# Mutating a helical minibinder against a Bacillales haloacid dehalogenase superfamily protein

The target was a haloacid dehalogenase superfamily protein from Bacillales.

Target sequence: MNVLWDFDGTIFDTYPSLVEGFVKVSQKDLDRIEVLKWLKLDSKTAFKHYGISEDQRGEFEKFHNHYSKQSSRPFDYIGDALASVDQNIIVTHRDKESTKYLLDQFHLAKYFKEIVSVEEDGFTRKPHVSSYEYVLKTHSIDLVVGDRELDLIPARQLKIKTVAFQNPNIEADFHIESYEDFIPTVLNQL

Starting design: QRSSREQREQEDTLVEYMKDQLQENEGGDPEVQKAVARQLQNIFGLDPEEVMAIAQRAQEEMRAEQ

A model of the two together, with the target as the first chain:
């Protein structure tokens, strides 16, 4: 069983730092619930919606990467889920250095065969299939786990089974709210 | 509490998002449009008619820009 994972909102709970960073750099009194909705869509679109300047966008990226290193934690039971399969690969919009740093802090790096940073490795952003096609050149993938539609769209295009994490209303083959359910709800039903 | 201006700005932004996704993914693959539409319903709580209007407007604007 070989699994491809998103990182932010899937392995690590990073949305709190995303929202706080966005609100801080905007210098506006923004509704955090609404900001989260836009950020779950994507940050470029969130910036367009709120009219955030290019300078503020640069500050957001720096703040998010720096703050998430200090405050973000992995989701409960993710280590058990990662240990339950043969190989794990990350495909993320986050940079490799920040991703590796967080994984190392919680002793999770050992579970991953490869980390693909979509833009650093020269691929078009998800939901474009190119980063997943790259992975498939050297790995077989049986399952994709993500928290957003954009993670799962390329998997469906490639006919790979999908798991939606903490997002019960998006299209996926399986839906889980906690990784304690990964084996009984997903792996045992394959 | 969302004003009419804010609702129009939200719709305009979501139309542009739909156009970007369709253009990046084979110029409007129906499966991509369906998936994006579901994403918008899930995140923004839009009803099917609102999402259909966004998708229709995105397609019309893409065609007019050719």
């Amino acid at each position: 069983m070989n699994v491809l994972w998103d990182f932010d909102g899937t392995i690590f709970d990073t949305y709190p730092s995303l929202v706080e960073g966005f609100v801080k750099v905007s210098q506006k009194d923004l509704d955090r619930i609404e900001v989260l909705k836009w950020l779950k869509l994507d940050s470029k679109t969130a910036f367009k919606h709120y009219g955030i300047s290019e300078d503020q966008r640069g500050e957001f990226e720096k703040f998010h990467n720096h703050y998430s290193k200090q405050s973000s934690r992995p989701f409960d039971y993710i280590g058990d889920a990662l240990a339950s399969v043969d190989q794990n690969i990350i495909v993320t919009h986050r940079d490799k250095e920040s991703t590796k740093y967080l994984l190392d802090q919680f002793h999770l790096a050992k579970y991953f065969k490869e980390i693909v940073s979509v833009e650093e490795d020269g691929f078009t952003r998800k939901p474009h299939v190119s980063s997943y096609e790259y992975v498939l050149k050297t790995h077989s993938i049986d399952l994709v786990v993500g928290d957003r539609e954009l993670d799962l769209i390329p998997a469906r295009q490639l006919k790979i089974k999908t798991v939606a994490f903490q997002n019960p209303n998006i299209e996926a083959d399986f839906h889980i709210e906690s990784y304690e359910d990964f084996i009984p709800t997903v792996l045992n039903q394959l | 509490q969302r004003s009419s201006r804010e609702q129009r700005e939200q719709e305009d932004t979501l139309v542009e998002y739909m156009k970007d996704q369709l253009q990046e993914n084979e110029g409007g693959d129906p499966e991509v449009q369906k998936a994006v539409a579901r994403q918008l319903q899930n995140i923004f709580g839009l009803d099917p008619e609102e999402v259909m209007a966004i998708a229709q407007r995105a397609q019309e604007e893409m065609r007019a820009e050719q």

The 66-residue binder lay against the target with two helices. On the first, Q10, T13 and L14 gathered around target W38, Y17 met target L41 and T45, and D20 paired with target K48. On the second, Q39, L40, I43 and F44 surrounded target L41, while A35 reached target I153. Nothing was measured in a lab: every structure and outcome here was computed. Each mutant was compared with the best design so far, called the parent, and all mutations were in the binder.

1. L14K, I43V and F44L came together. L14 had touched target W38, I43 target K37, K40 and L41, and F44 target K37, W38 and L41. The mutant was predicted to bind far more weakly. V43 lost target K40, while K14 and L44 kept their partners. Smaller side chains and a charge beside the tryptophan probably fitted this nonpolar patch less well, though no one mutation could be blamed.

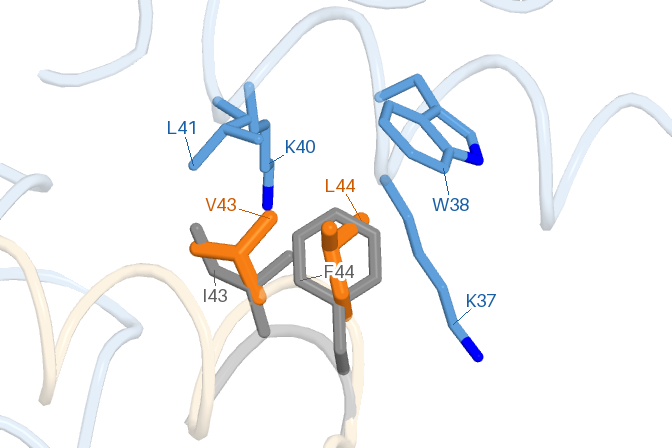
F44L and I43V beside target K37, W38, K40 and L41, with old side chains gray, new ones orange and target residues blue. Dashes in these pictures mark polar contacts in a single prediction; a bond that most other predictions lack is treated as absent in the text.

2. I43Q replaced the isoleucine lying against target K37, K40 and L41. The modelled interaction got weaker. Glutamine hydrogen-bonded to the backbone of target K37 and still touched K40, but left L41. In this parent, the polar bond apparently did not repay the lost hydrophobic contact.

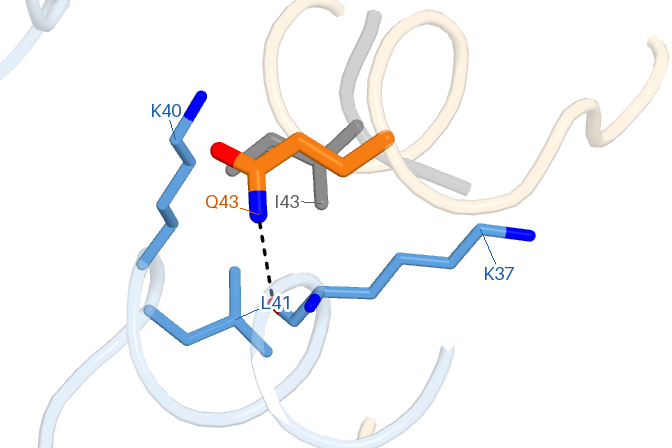
I43Q with target K37, K40 and L41.

3. L14I swapped the leucine on target W38 for its isomer. This was a poorer predicted binder. I14 still touched the tryptophan, so the contacts offered no explanation. Isoleucine branches closer to the backbone and may have suited the helix or the ring less well.

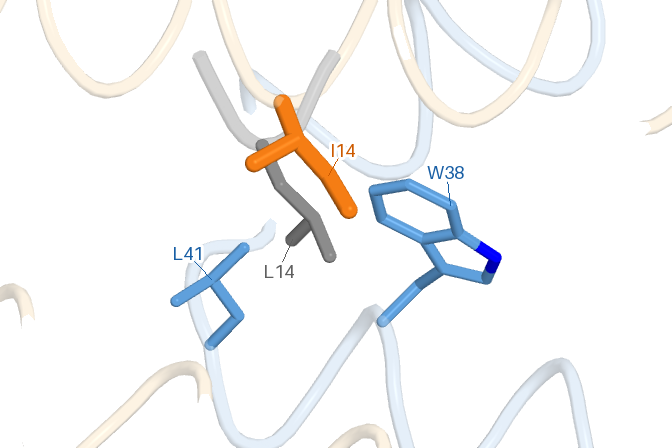
L14I with target W38 and L41.

4. Q39V changed a glutamine that had rested on target L41. The mutant was predicted to bind more tightly and became the parent. V39 sat against target L150 instead, and binder T13 gained a hydrogen bond to target H49. A compact nonpolar side chain plausibly suited this leucine-lined spot better than an amide.

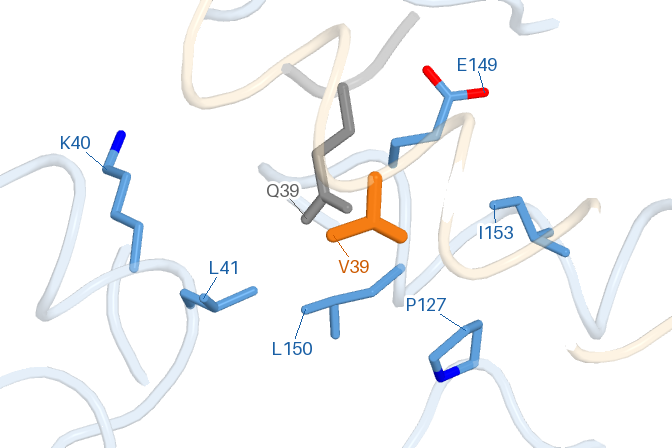
Q39V among target L41, E149, L150 and I153.

5. T13S, N42A and I43Q were combined. T13 had touched target W38 and hydrogen-bonded to H49, N42 had met target I170, and I43 target K37, K40 and L41. Predicted binding was about unchanged, and the parent stayed. S13 kept threonine's contacts, A42 met target E149, and Q43 held only a bond to the target K37 backbone. The earlier cost of I43Q may have been offset by its companions or by the new parent.

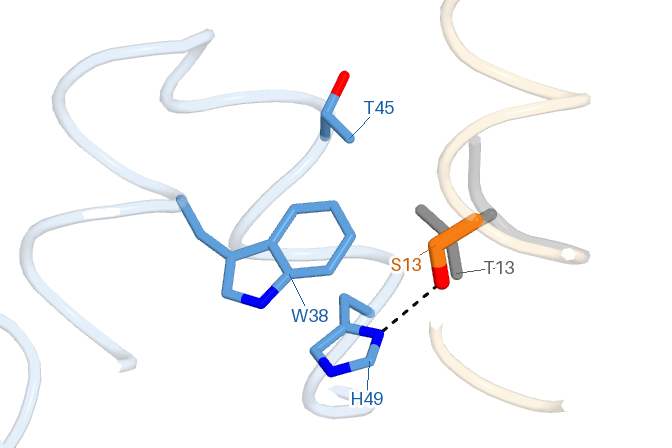
T13S with target W38, T45 and H49.

6. R2K, T13S and Q21I came next. R2 had only grazed target E34, T13 had contacted target W38 and H49, and Q21 had no steady partner. The modelled interaction got stronger, and all three were carried forward. K2 formed a salt bridge with target E34, despite nearby K37, and S13 preserved the old contacts. I21 settled against target R125 and P127, while binder D20 and E24 also engaged R125. Reaching this loop was a likely benefit, though no mutation was isolated.

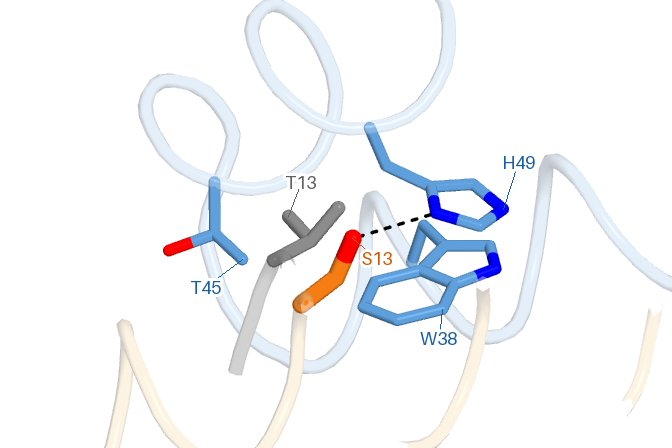
T13S beside target W38, T45 and H49.

7. S13T, R38K and I43R were made together. S13 had contacted target W38 and H49, R38 had formed salt bridges with target E149 and E171, and I43 had touched target K37, K40 and L41. The result was a poorer predicted binder. T13 and R43 kept those partners, but K38 bridged only to E171. The lost bridge, or a positive charge at 43 beside two target lysines, could have been responsible.

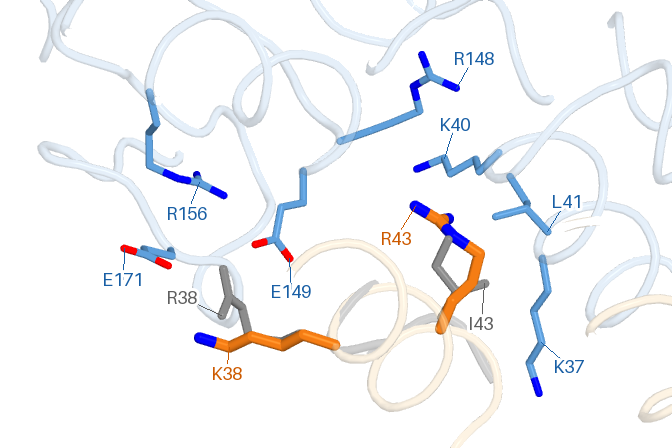
I43R and R38K with target K37, K40, L41, E149 and E171.

8. S13T and R38K were joined by F44Y. S13 had met target W38 and H49, R38 target E149 and E171, and F44 target K37, W38 and L41. The modelled interaction got much weaker. T13 kept its contacts, but K38 lost both salt bridges while remaining near positively charged target R156, and Y44 lost target K37. The missing bridges and a hydroxyl in a nonpolar site were both plausible causes.

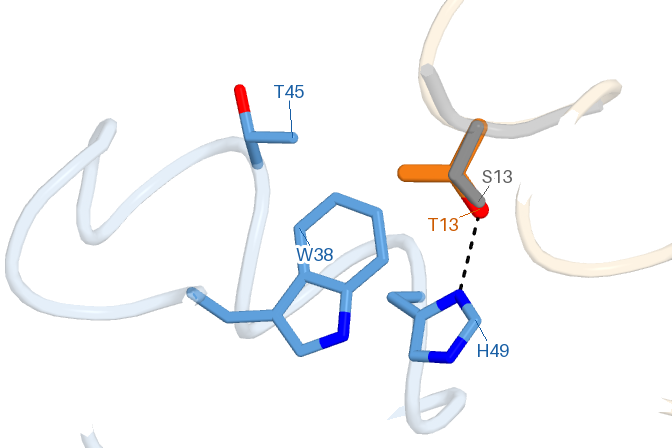
S13T with target W38, T45 and H49.

9. E24A, R38K and L40Q altered three sites. E24 had touched target T124 and paired with R125, R38 had paired with target E149 and E171, and L40 had rested on target L41. The mutant was predicted to bind more weakly. A24 and Q40 scarcely reached the target, K38 kept only its E171 bridge, and binder D20 and I21 let go of target R125. The loss may have been spread over several sites.

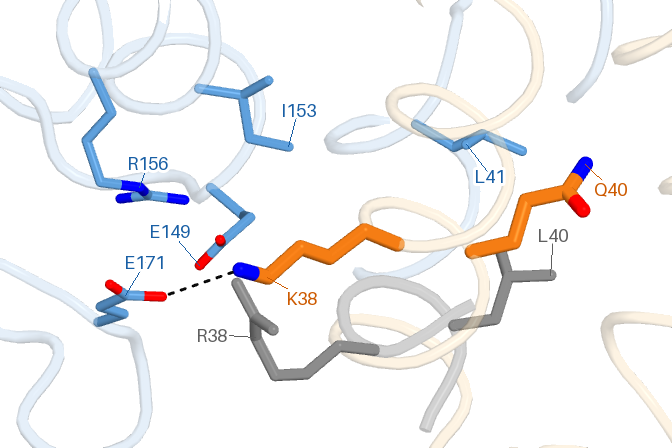
R38K and L40Q with target L41, E149, R156 and E171.

10. L40V shortened the leucine against target L41. Predicted binding held about level, and the mutation was not kept. V40 only brushed the target leucine, while binder V32 gained contact with target Q157. Close packing from position 40 seemed dispensable.

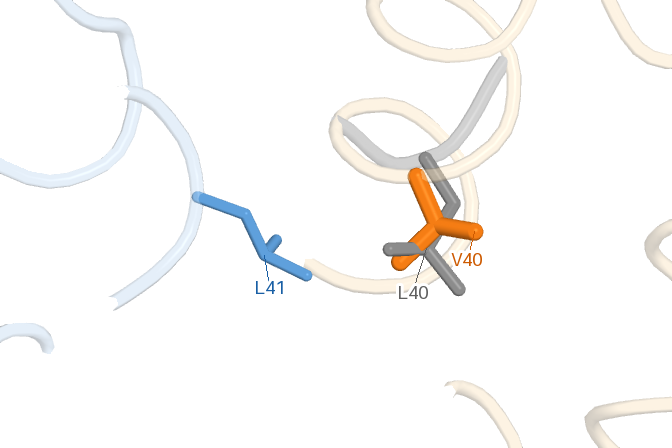
L40V beside target L41.

11. V32M lengthened a residue that had just skimmed target Q157. The modelled interaction was about as strong as before, so the parent remained. M32 reached target P127 and binder N42 regained target I170, but binder D20 lost its bridge to target R125. These shifts may have cancelled, or mattered little.

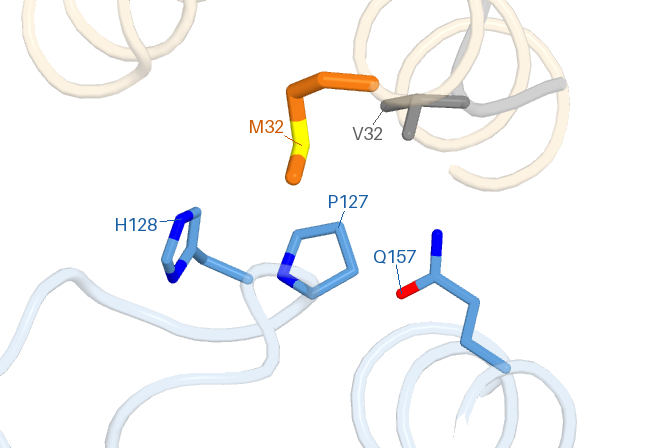
V32M with target P127, H128 and Q157.

12. Q10D, E24Y and R38V were combined. Q10 had touched target W38, E24 target T124 and R125, and R38 target E149 and E171. This was a far poorer predicted binder. D10 hydrogen-bonded to target H49 but sat near negatively charged E34. Y24 hardly met the target, V38 had no steady partner, and binder D20 and I21 left target R125. Losing salt bridges while adding repulsion probably hurt.

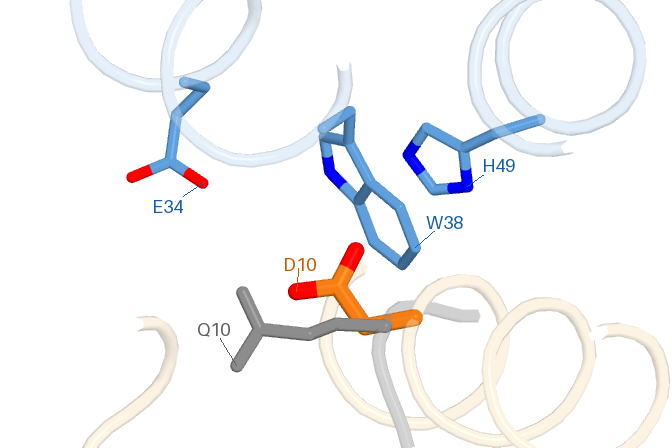
Q10D with target E34, W38 and H49.

13. E9Q, L14A and I43R came together. E9 had grazed target H49, L14 had lain on target W38, and I43 on target K37, K40 and L41. The mutant was predicted to bind far more weakly. Q9 touched target H49, and R43 bonded to the backbone of target K37 and K40 and paired with E149. However, A14 lost the tryptophan, and binder D20 and I21 lost target R125. The new polar bonds apparently could not replace the lost packing.

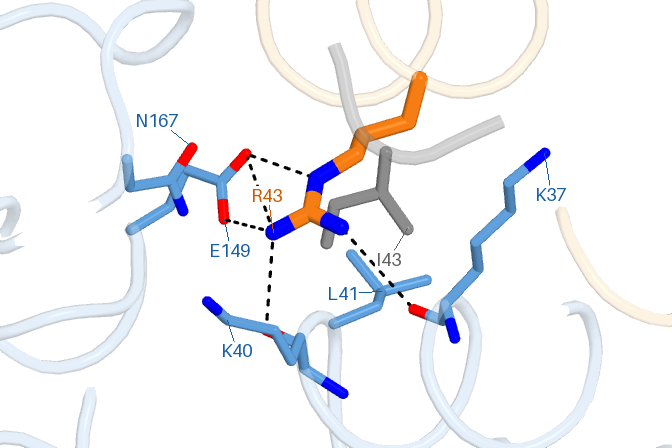
I43R with target K37, K40, L41 and E149.

14. A35L, L40Y and F44Y enlarged three side chains. A35 had touched target I153, L40 target L41, and F44 target K37, W38 and L41. The modelled interaction got much weaker. All three kept their partners, so the contacts did not explain the drop. Crowding or poorly accommodated hydroxyls were possible, and F44Y had also been in the eighth mutant.

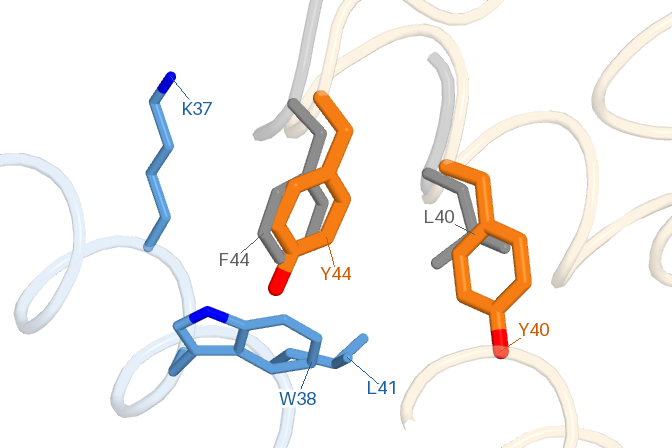
F44Y and L40Y with target K37, W38 and L41.

15. E9Q alone removed a charge that had faint contact with target H49. Predicted binding stayed about the same, and the parent was retained. Q9 was just as peripheral, suggesting that the thirteenth mutant's loss came from L14A, I43R or both.

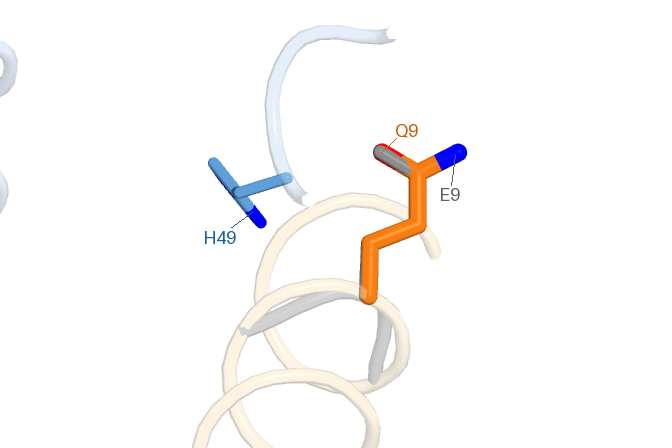
E9Q beside target H49.

The best design was the sixth mutant, carrying R2K, T13S, Q21I and Q39V. It was a far better predicted binder than the start, with a confidently modelled interface.

Final design: QKSSREQREQEDSLVEYMKDILQENEGGDPEVQKAVARVLQNIFGLDPEEVMAIAQRAQEEMRAEQ

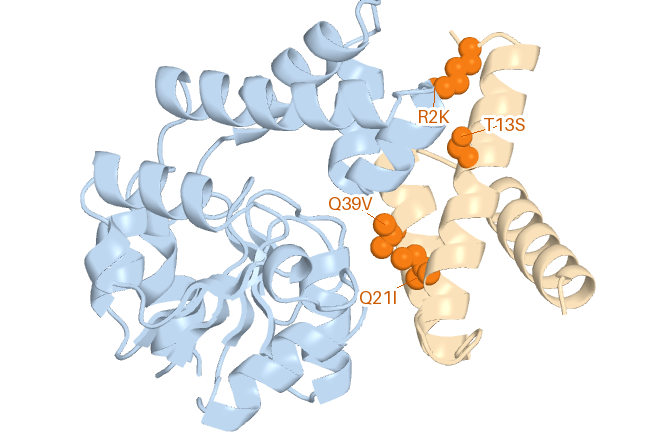
The final complex, with the target pale blue, the binder pale orange and side chains differing from the start as orange spheres.

The predictions favored hydrophobic cover for target W38 and L41 and the nearby lysine stems, supplied by binder L14, I43 and F44, with Y17 alongside. They also favored a compact valine at 39 against target L150. Those preferences were tested singly at 14, 39 and 43.

Evidence from combined mutations pointed to a small hydroxyl side chain at 13 for target H49, and a nonpolar residue at 21 for target R125 and P127. It also supported complementary charges: binder K2 for target E34, E24 for target R125, and R38 for target E149 and E171. Binder E9Q, V32M and L40V made little difference.

The predictions argued against replacing binder L14, even with isoleucine, and against polar or charged residues at 43, although one combination tolerated glutamine. Less certainly, they disfavored tyrosine or leucine at 44, an acid at 10 near target E34, and giving up the salt bridges from 24 and 38.